Substitutions in a minibinder against a bacterial FMN reductase-like protein

The target is a bacterial NADPH-dependent FMN reductase-like domain-containing protein, and the sequence used here may be one domain of it.

Target sequence: MQILAISGSLRAKSSNTAVLQAASILAPKEIEIILYSGLANLPHFNPDLDCEPLPDAVISLRQQIKSSDAIMISSPEYAHGVPGSCKNALDWLVSSTEFPGKLVALINTNPRATIALSSLREILVTMSAQIVEPANLTLNLAGRGLNTEGIVADEELSKSLGKAIRRLGEA

The site combines loops with a few helical residues and offers both nonpolar and acidic surface. The binder, an 82-residue minibinder, meets it through its first and third helices.

Starting design: GGRRRRRRERRKRRRKNNPSLRGSAKYLRGMAAEIDGELSDQQRALADELEAALAKDPDEKEAEALKARITDLIRQFYRLID

Folding the sequences together gives this model.
Amino acid sequence: MQILAISGSLRAKSSNTAVLQAASILAPKEIEIILYSGLANLPHFNPDLDCEPLPDAVISLRQQIKSSDAIMISSPEYAHGVPGSCKNALDWLVSSTEFPGKLVALINTNPRATIALSSLREILVTMSAQIVEPANLTLNLAGRGLNTEGIVADEELSKSLGKAIRRLGEA
Amino acid sequence: GGRRRRRRERRKRRRKNNPSLRGSAKYLRGMAAEIDGELSDQQRALADELEAALAKDPDEKEAEALKARITDLIRQFYRLID
Repeated sequence: MQILAISGSLRAKSSNTAVLQAASILAPKEIEIILYSGLANLPHFNPDLDCEPLPDAVISLRQQIKSSDAIMISSPEYAHGVPGSCKNALDWLVSSTEFPGKLVALINTNPRATIALSSLREILVTMSAQIVEPANLTLNLAGRGLNTEGIVADEELSKSLGKAIRRLGEA
Repeated sequence: GGRRRRRRERRKRRRKNNPSLRGSAKYLRGMAAEIDGELSDQQRALADELEAALAKDPDEKEAEALKARITDLIRQFYRLID
């Protein structure tokens, strides 16, 4: 089983990226978690460009969505919203036939960041992704300075993350 | 052996296509409710066709042809509302 993990942050030291890297380490042997690395390379969504040939970065995104059995998204909240780069990736998926029906788990790393999460849920629902509620997880990582290794080493964080991974794999 | 492998590969592809086609039918109906006219009618008609096709467990060729038509109507929607 393959899970595509998408961090909504471009920051090198983002907790959203760190938690997805930790998930990749913690995944059981039957689950492969692959981090999407193309977020910064996507052109701005423009419906005039949503035709053949598609931009190479868009083709790569859609191929990785197609290859995945499920998606795991961890996104920060910027200005009470979904980050522009993350929303742009979702915009490029509006005409994809591989995104509707896709299983999605939402990882939130800041319990106070509820407005972007609510918006992200609505985007996913309207695009007919299948949110796997039992696999959704909120962790309190804000202000703790934890990196990937720190998350893996923390007994409670790694247990919660491992549970979310298994629940997504079981859907 | 080779017959068993081909059967497993066909099952795997169908398992990925059926959720995609089902999700697409729901998505098309959502878009159709946002507009009036010919495109709205086409989106609902394709959604009906997807549901009927799913009842018959479409093969890969049928699924790919349906996906091309789905993409076309979604692209028309975004050109229409913009």

From binder helix 1, Tyr27 lies against target Val94, Pro100, Thr126 and Met127. From helix 3, Lys67 pairs with target Glu98, and Arg75 with target Asp50 and Glu52. All structures and outcomes here are model predictions, so experiments might show something different. Each candidate is made from, and compared with, the best design so far, called the working design.

The first candidate changes Lys67 to Val and Arg75 to Trp, and the model says this weakens the interface. The binder cannot be placed reliably, so its new contacts are unknown. Neither new side chain can form the salt bridges to target Glu98, Asp50 and Glu52, a plausible cause, though the two effects cannot be separated. The starting design stays.

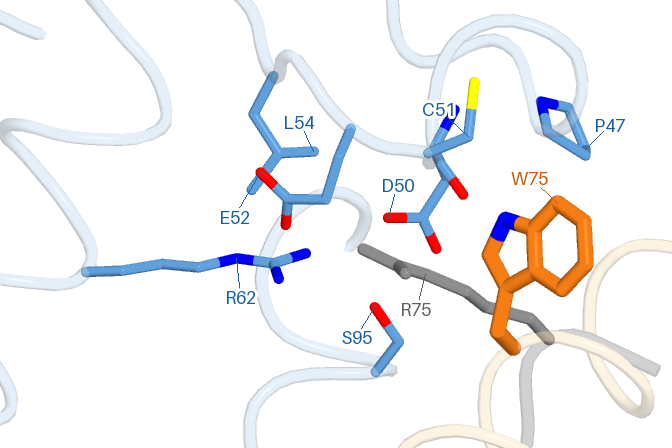
Arg75 to Trp, laid onto the earlier design's pose, with the old side chain gray, the new one orange and target residues including Asp50, Glu52 and Arg62 blue. These views use one predicted model apiece and draw its polar contacts as dashes; the discussion ignores those that don't recur across predictions.

For Lys26 to Arg, the model expects binding to hold. This helix 1 lysine only grazes target Ser128, and arginine grazes Ser128 and Gln130. The charge is unchanged and no firm contact forms, which may explain the indifference. Lys26 stays.

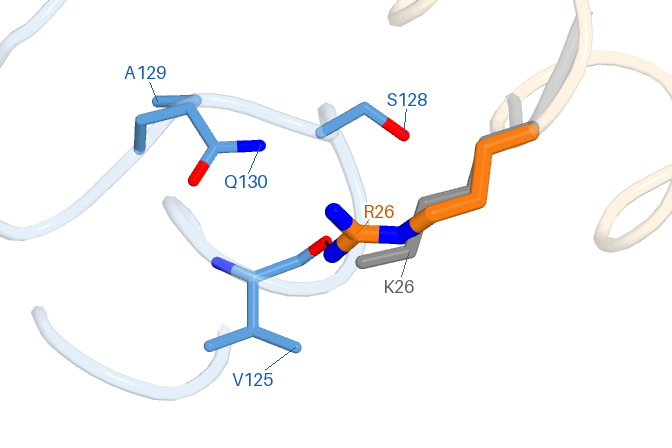
Lys26 to Arg, with target Val125, Ser128, Ala129 and Gln130.

In the predictions, Lys16 to Arg with Ala52 to Glu appears to be neutral. On helix 1, Lys16 brushes target Lys66, Ser67 and Asp69, whereas arginine rests on Ser67, hydrogen bonds to its backbone and forms a salt bridge with Asp69. Position 52, on helix 2, has no lasting target contact in either form. The added contacts bring no clear gain, and neither substitution is kept.

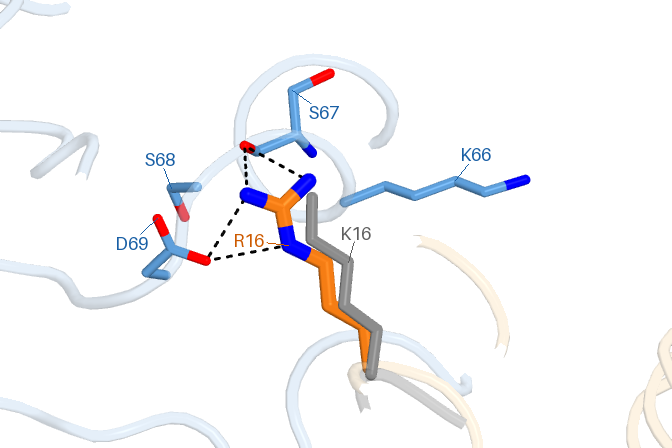
Lys16 to Arg, with target Lys66, Ser67, Ser68 and Asp69.

Tyr27 to Asn with Tyr78 to Glu leaves the binder's predicted hold looser than that of the working design. No dependable bound structure emerges. Both tyrosines lie against target Val94 beforehand, and Tyr27 also hydrogen bonds to its backbone. Smaller polar side chains probably cannot cover this largely nonpolar patch, but the share of each substitution is unknown. Both tyrosines remain.

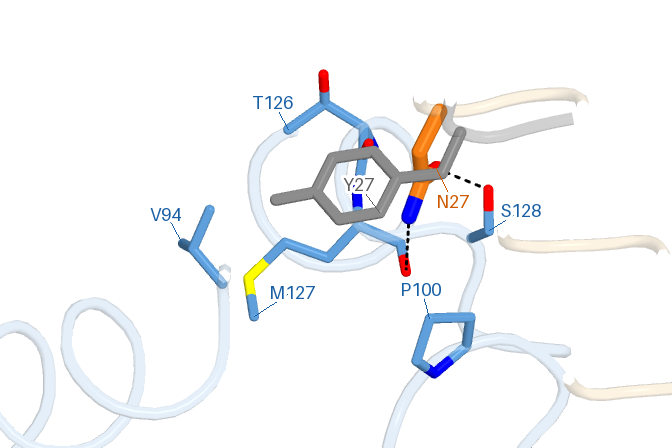
Tyr27 to Asn, with target Val94, Pro100, Thr126, Met127 and Ser128.

As a result of Pro19 to Ile and Ile74 to Val, computed affinity increases greatly. On helix 1, Pro19 skims target Pro100 and Gly101, while isoleucine settles against Gly101. A glycine leaves room for a bulky neighbour, and replacing proline may also steady the helix. On helix 3, the smaller valine keeps the contact with target Ser95. Neither substitution can be credited alone, and both enter the working design.

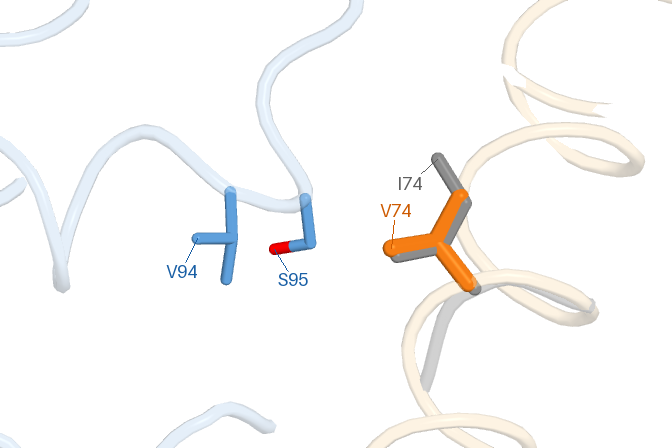
Ile74 to Val, with target Val94 and Ser95.

The model says Arg79 to His leaves the interface intact. This helix 3 arginine hydrogen bonds to the backbone of target Pro47, while histidine leans against that proline. One contact may roughly compensate for the other. Arg79 stays.

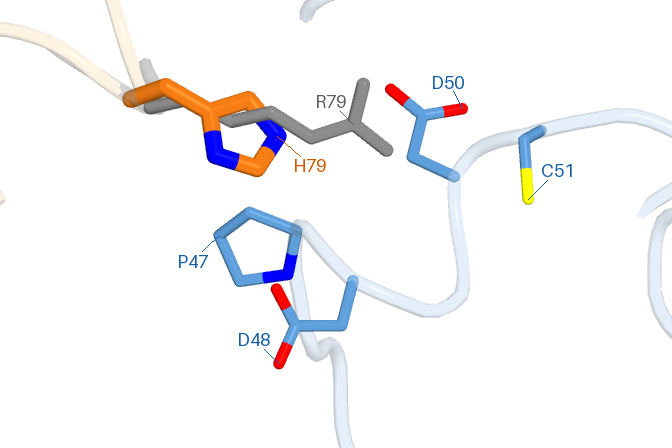
Arg79 to His, with target Pro47, Asp48, Asp50 and Cys51.

For Gly23 to Ala with Lys61 to Ala, the model expects binding to rise. Gly23, on helix 1, has only glancing contact with target Pro100, Gly101 and Ser128, whereas alanine sits against Pro100. Binder Tyr27 meanwhile stops packing against target Ser128, and position 61, on helix 3, makes no steady contact before or after. The methyl at 23 plausibly fills a small gap and favors the helix, although it is not tested alone. Both substitutions are carried forward.

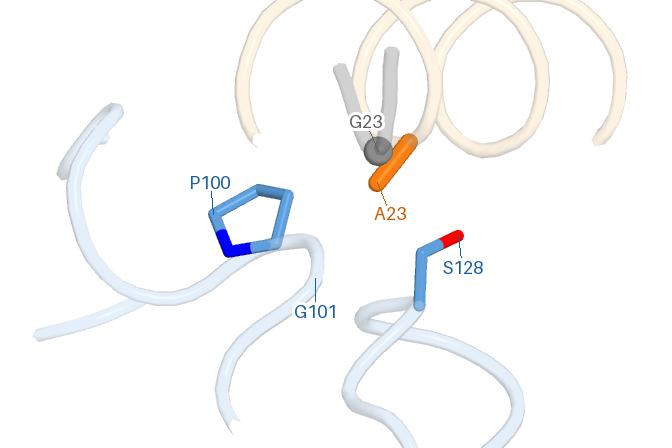
Gly23 to Ala, with target Pro100, Gly101 and Ser128.

As modelled, Ser20 to Ile with Lys26 to Ser appears to compromise binding. Ser20, on helix 1, hydrogen bonds to the backbone of target Thr97, while isoleucine can only rest against that residue. Position 26 still just grazes target Ser128. A branched nonpolar group may fit poorly at 20, or serine may weaken the helix at 26. Neither is kept.

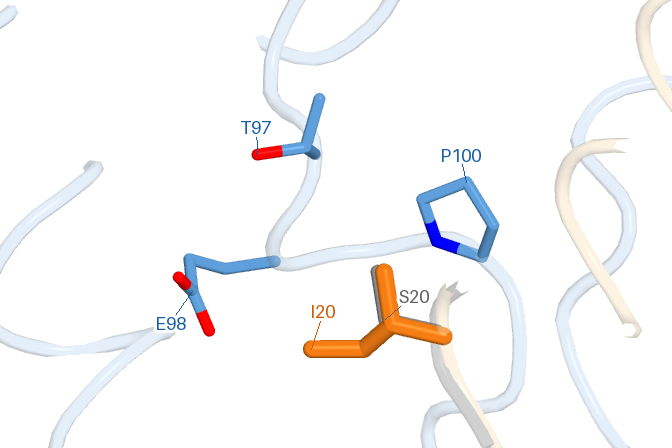
Ser20 to Ile, with target Thr97, Glu98 and Pro100.

Arg75 to Leu leaves the predicted hold on the target far looser. Arginine lies along target Asp50, hydrogen bonds to its backbone and forms salt bridges with Asp50 and Glu52. Leucine touches Asp50 and Ser95 but supplies none of those polar bonds. They seem to be worth much more than relief from the nearby positive charge of target Arg62. Arg75 stays.

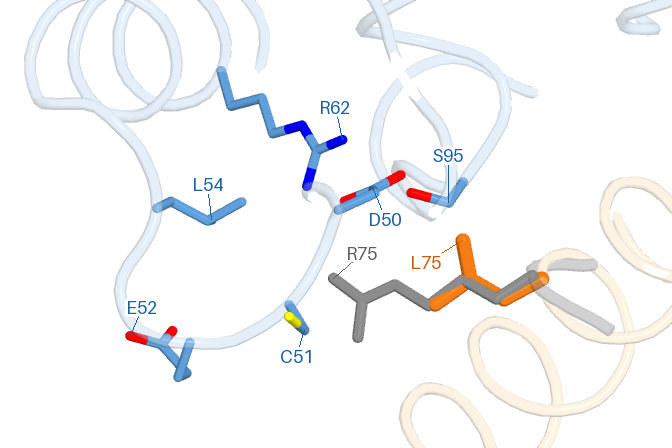
Arg75 to Leu, with target Asp50, Glu52, Arg62 and Ser95.

With Asp36 to Glu and Ile81 to Asn, computed affinity holds. Position 36 lies in a binder loop and position 81 on helix 3, and neither engages the target steadily in either form, which fits the result. The working design is unchanged.

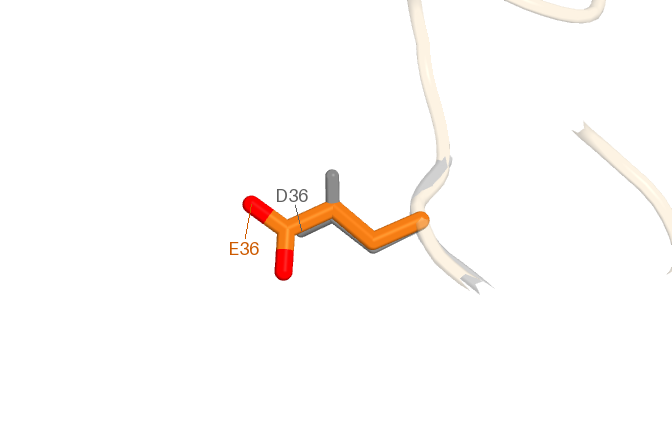
Asp36 to Glu, with no target residue near enough to draw.

The model says Tyr78 to Glu, now on its own, greatly weakens the interface. The helix 3 ring that covers target Val94 gives way to a negative charge near target Asp50. Lost nonpolar contact and charge repulsion probably both contribute. New packing of binder Tyr27 on target Ser128, and of binder Val74 on target Val94, does not compensate. Tyr78 stays.

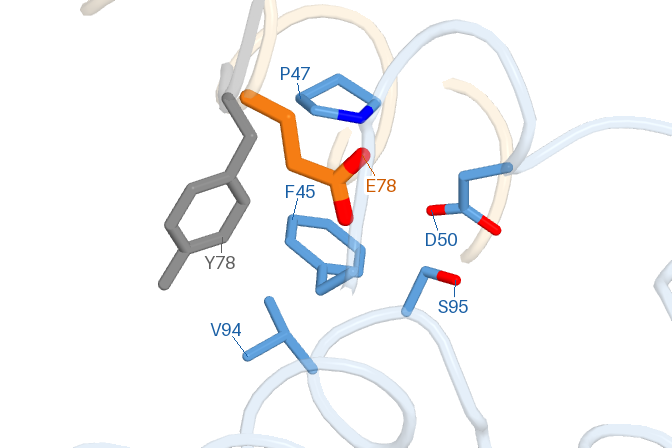
Tyr78 to Glu, with target Phe45, Pro47, Asp50, Val94 and Ser95.

For Asp82 to Ser, the model expects binding to rise. The binder's last residue only brushes target Pro47 in both forms, so the contacts do not explain the gain. One possibility is that removing a negative charge helps near an acidic part of the target. Ser82 joins the working design.

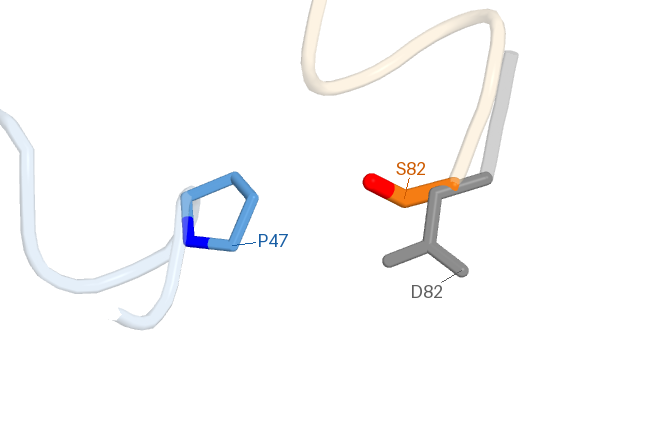
Asp82 to Ser, with target Pro47.

In the predictions, Ser20 to Glu with Arg69 to Lys appears to be neutral. Position 20 trades its hydrogen bond to target Thr97 for packing against Glu98, and position 69, on helix 3, has no steady partner either way. Binder Lys16, which pairs with target Asp69 in the working design, loses that bridge, bonds to the backbone of target Lys66 and approaches the like charge of target Lys102. These changes may offset one another, and neither substitution is kept.

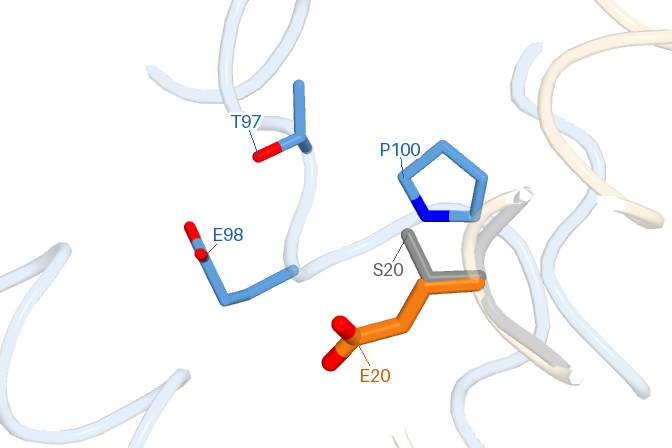
Ser20 to Glu in the paired candidate, with target Thr97, Glu98 and Pro100.

Ser20 to Glu alone leaves the predicted hold about as it is. Glutamate again lies against target Glu98 and binder Lys16 shifts in the same way, while binder Lys67 also loses its salt bridge to Glu98. The serine's hydrogen bond therefore seems replaceable, and its loss is unlikely to be the whole explanation for the candidate with Ile20. Ser20 stays.

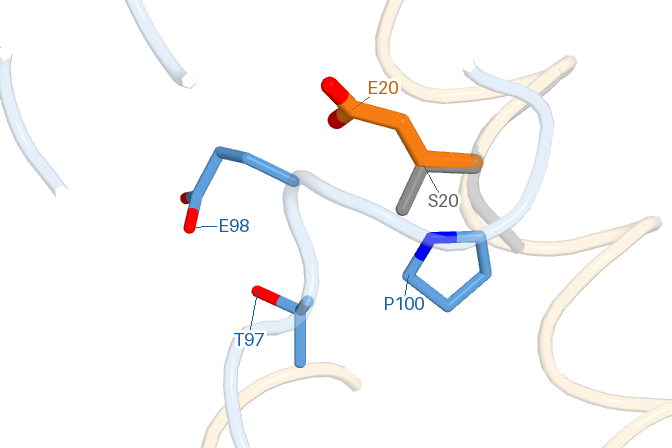
Ser20 to Glu alone, with target Thr97, Glu98 and Pro100.

As a result of Ser20 to Asn and Arg75 to Lys, computed affinity decreases. Asparagine hydrogen bonds to the backbones of target Thr97 and Pro100. Lysine touches target Asp50 and Ser95 but, despite its charge, makes neither the salt bridges nor the backbone bond of arginine. Binder Arg79 gains packing on target Pro47, while binder Ile19 and Ile70 lose theirs on target Gly101 and Thr97, respectively. Losing arginine's broad, hydrogen-bonding tip is a likely cause, given the leucine result, but this pair does not isolate it. Neither is kept.

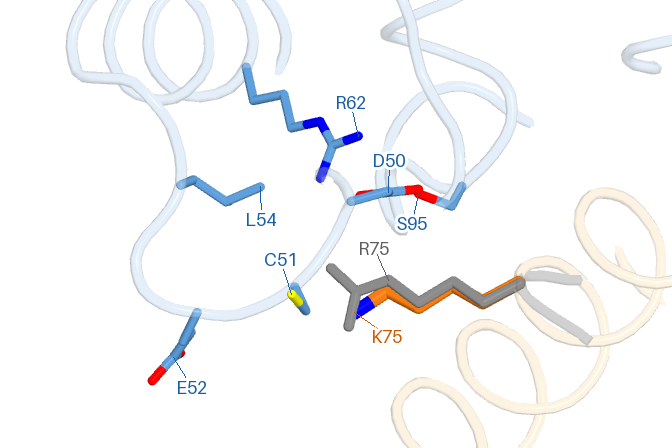
Arg75 to Lys, with target Asp50, Glu52, Arg62 and Ser95.

The best design carries Pro19 to Ile, Gly23 to Ala, Lys61 to Ala, Ile74 to Val and Asp82 to Ser. It is predicted to bind far better than the start, and its interface is modelled with confidence.

Final design: GGRRRRRRERRKRRRKNNISLRASAKYLRGMAAEIDGELSDQQRALADELEAALAKDPDEAEAEALKARITDLVRQFYRLIS

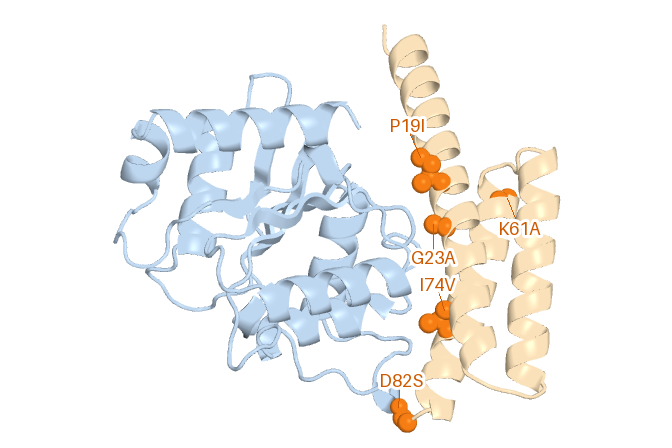
The final complex, with the target pale blue, the binder pale orange and side chains that differ from the start as orange spheres.

The predictions favor a binder that meets the target's acidic loop with arginine and its nonpolar patch with aromatic rings. The clearest evidence is for binder Arg75 against target Asp50 and Glu52, and Tyr78 against target Val94. Binder Tyr27 spans target Val94, Pro100, Thr126 and Met127, though it is changed only in a pair. Binder Lys67, Ile70 and Thr71 line target Glu98, Thr97 and Ser95, and Arg79 bonds to the backbones of target Pro47 and Asp50.

Around this core, the predictions favor nonpolar side chains that fit closely: Ile19 on target Gly101, Ala23 on target Pro100 and Val74 on target Ser95, each introduced alongside another substitution. They prefer serine to aspartate at 82, accept serine or glutamate at 20, and show little response to the replacements tried at 16 and 79 or to arginine at 26. They argue against replacing Arg75, removing the pair of tyrosines, or placing an acidic side chain at 78 beside target Asp50.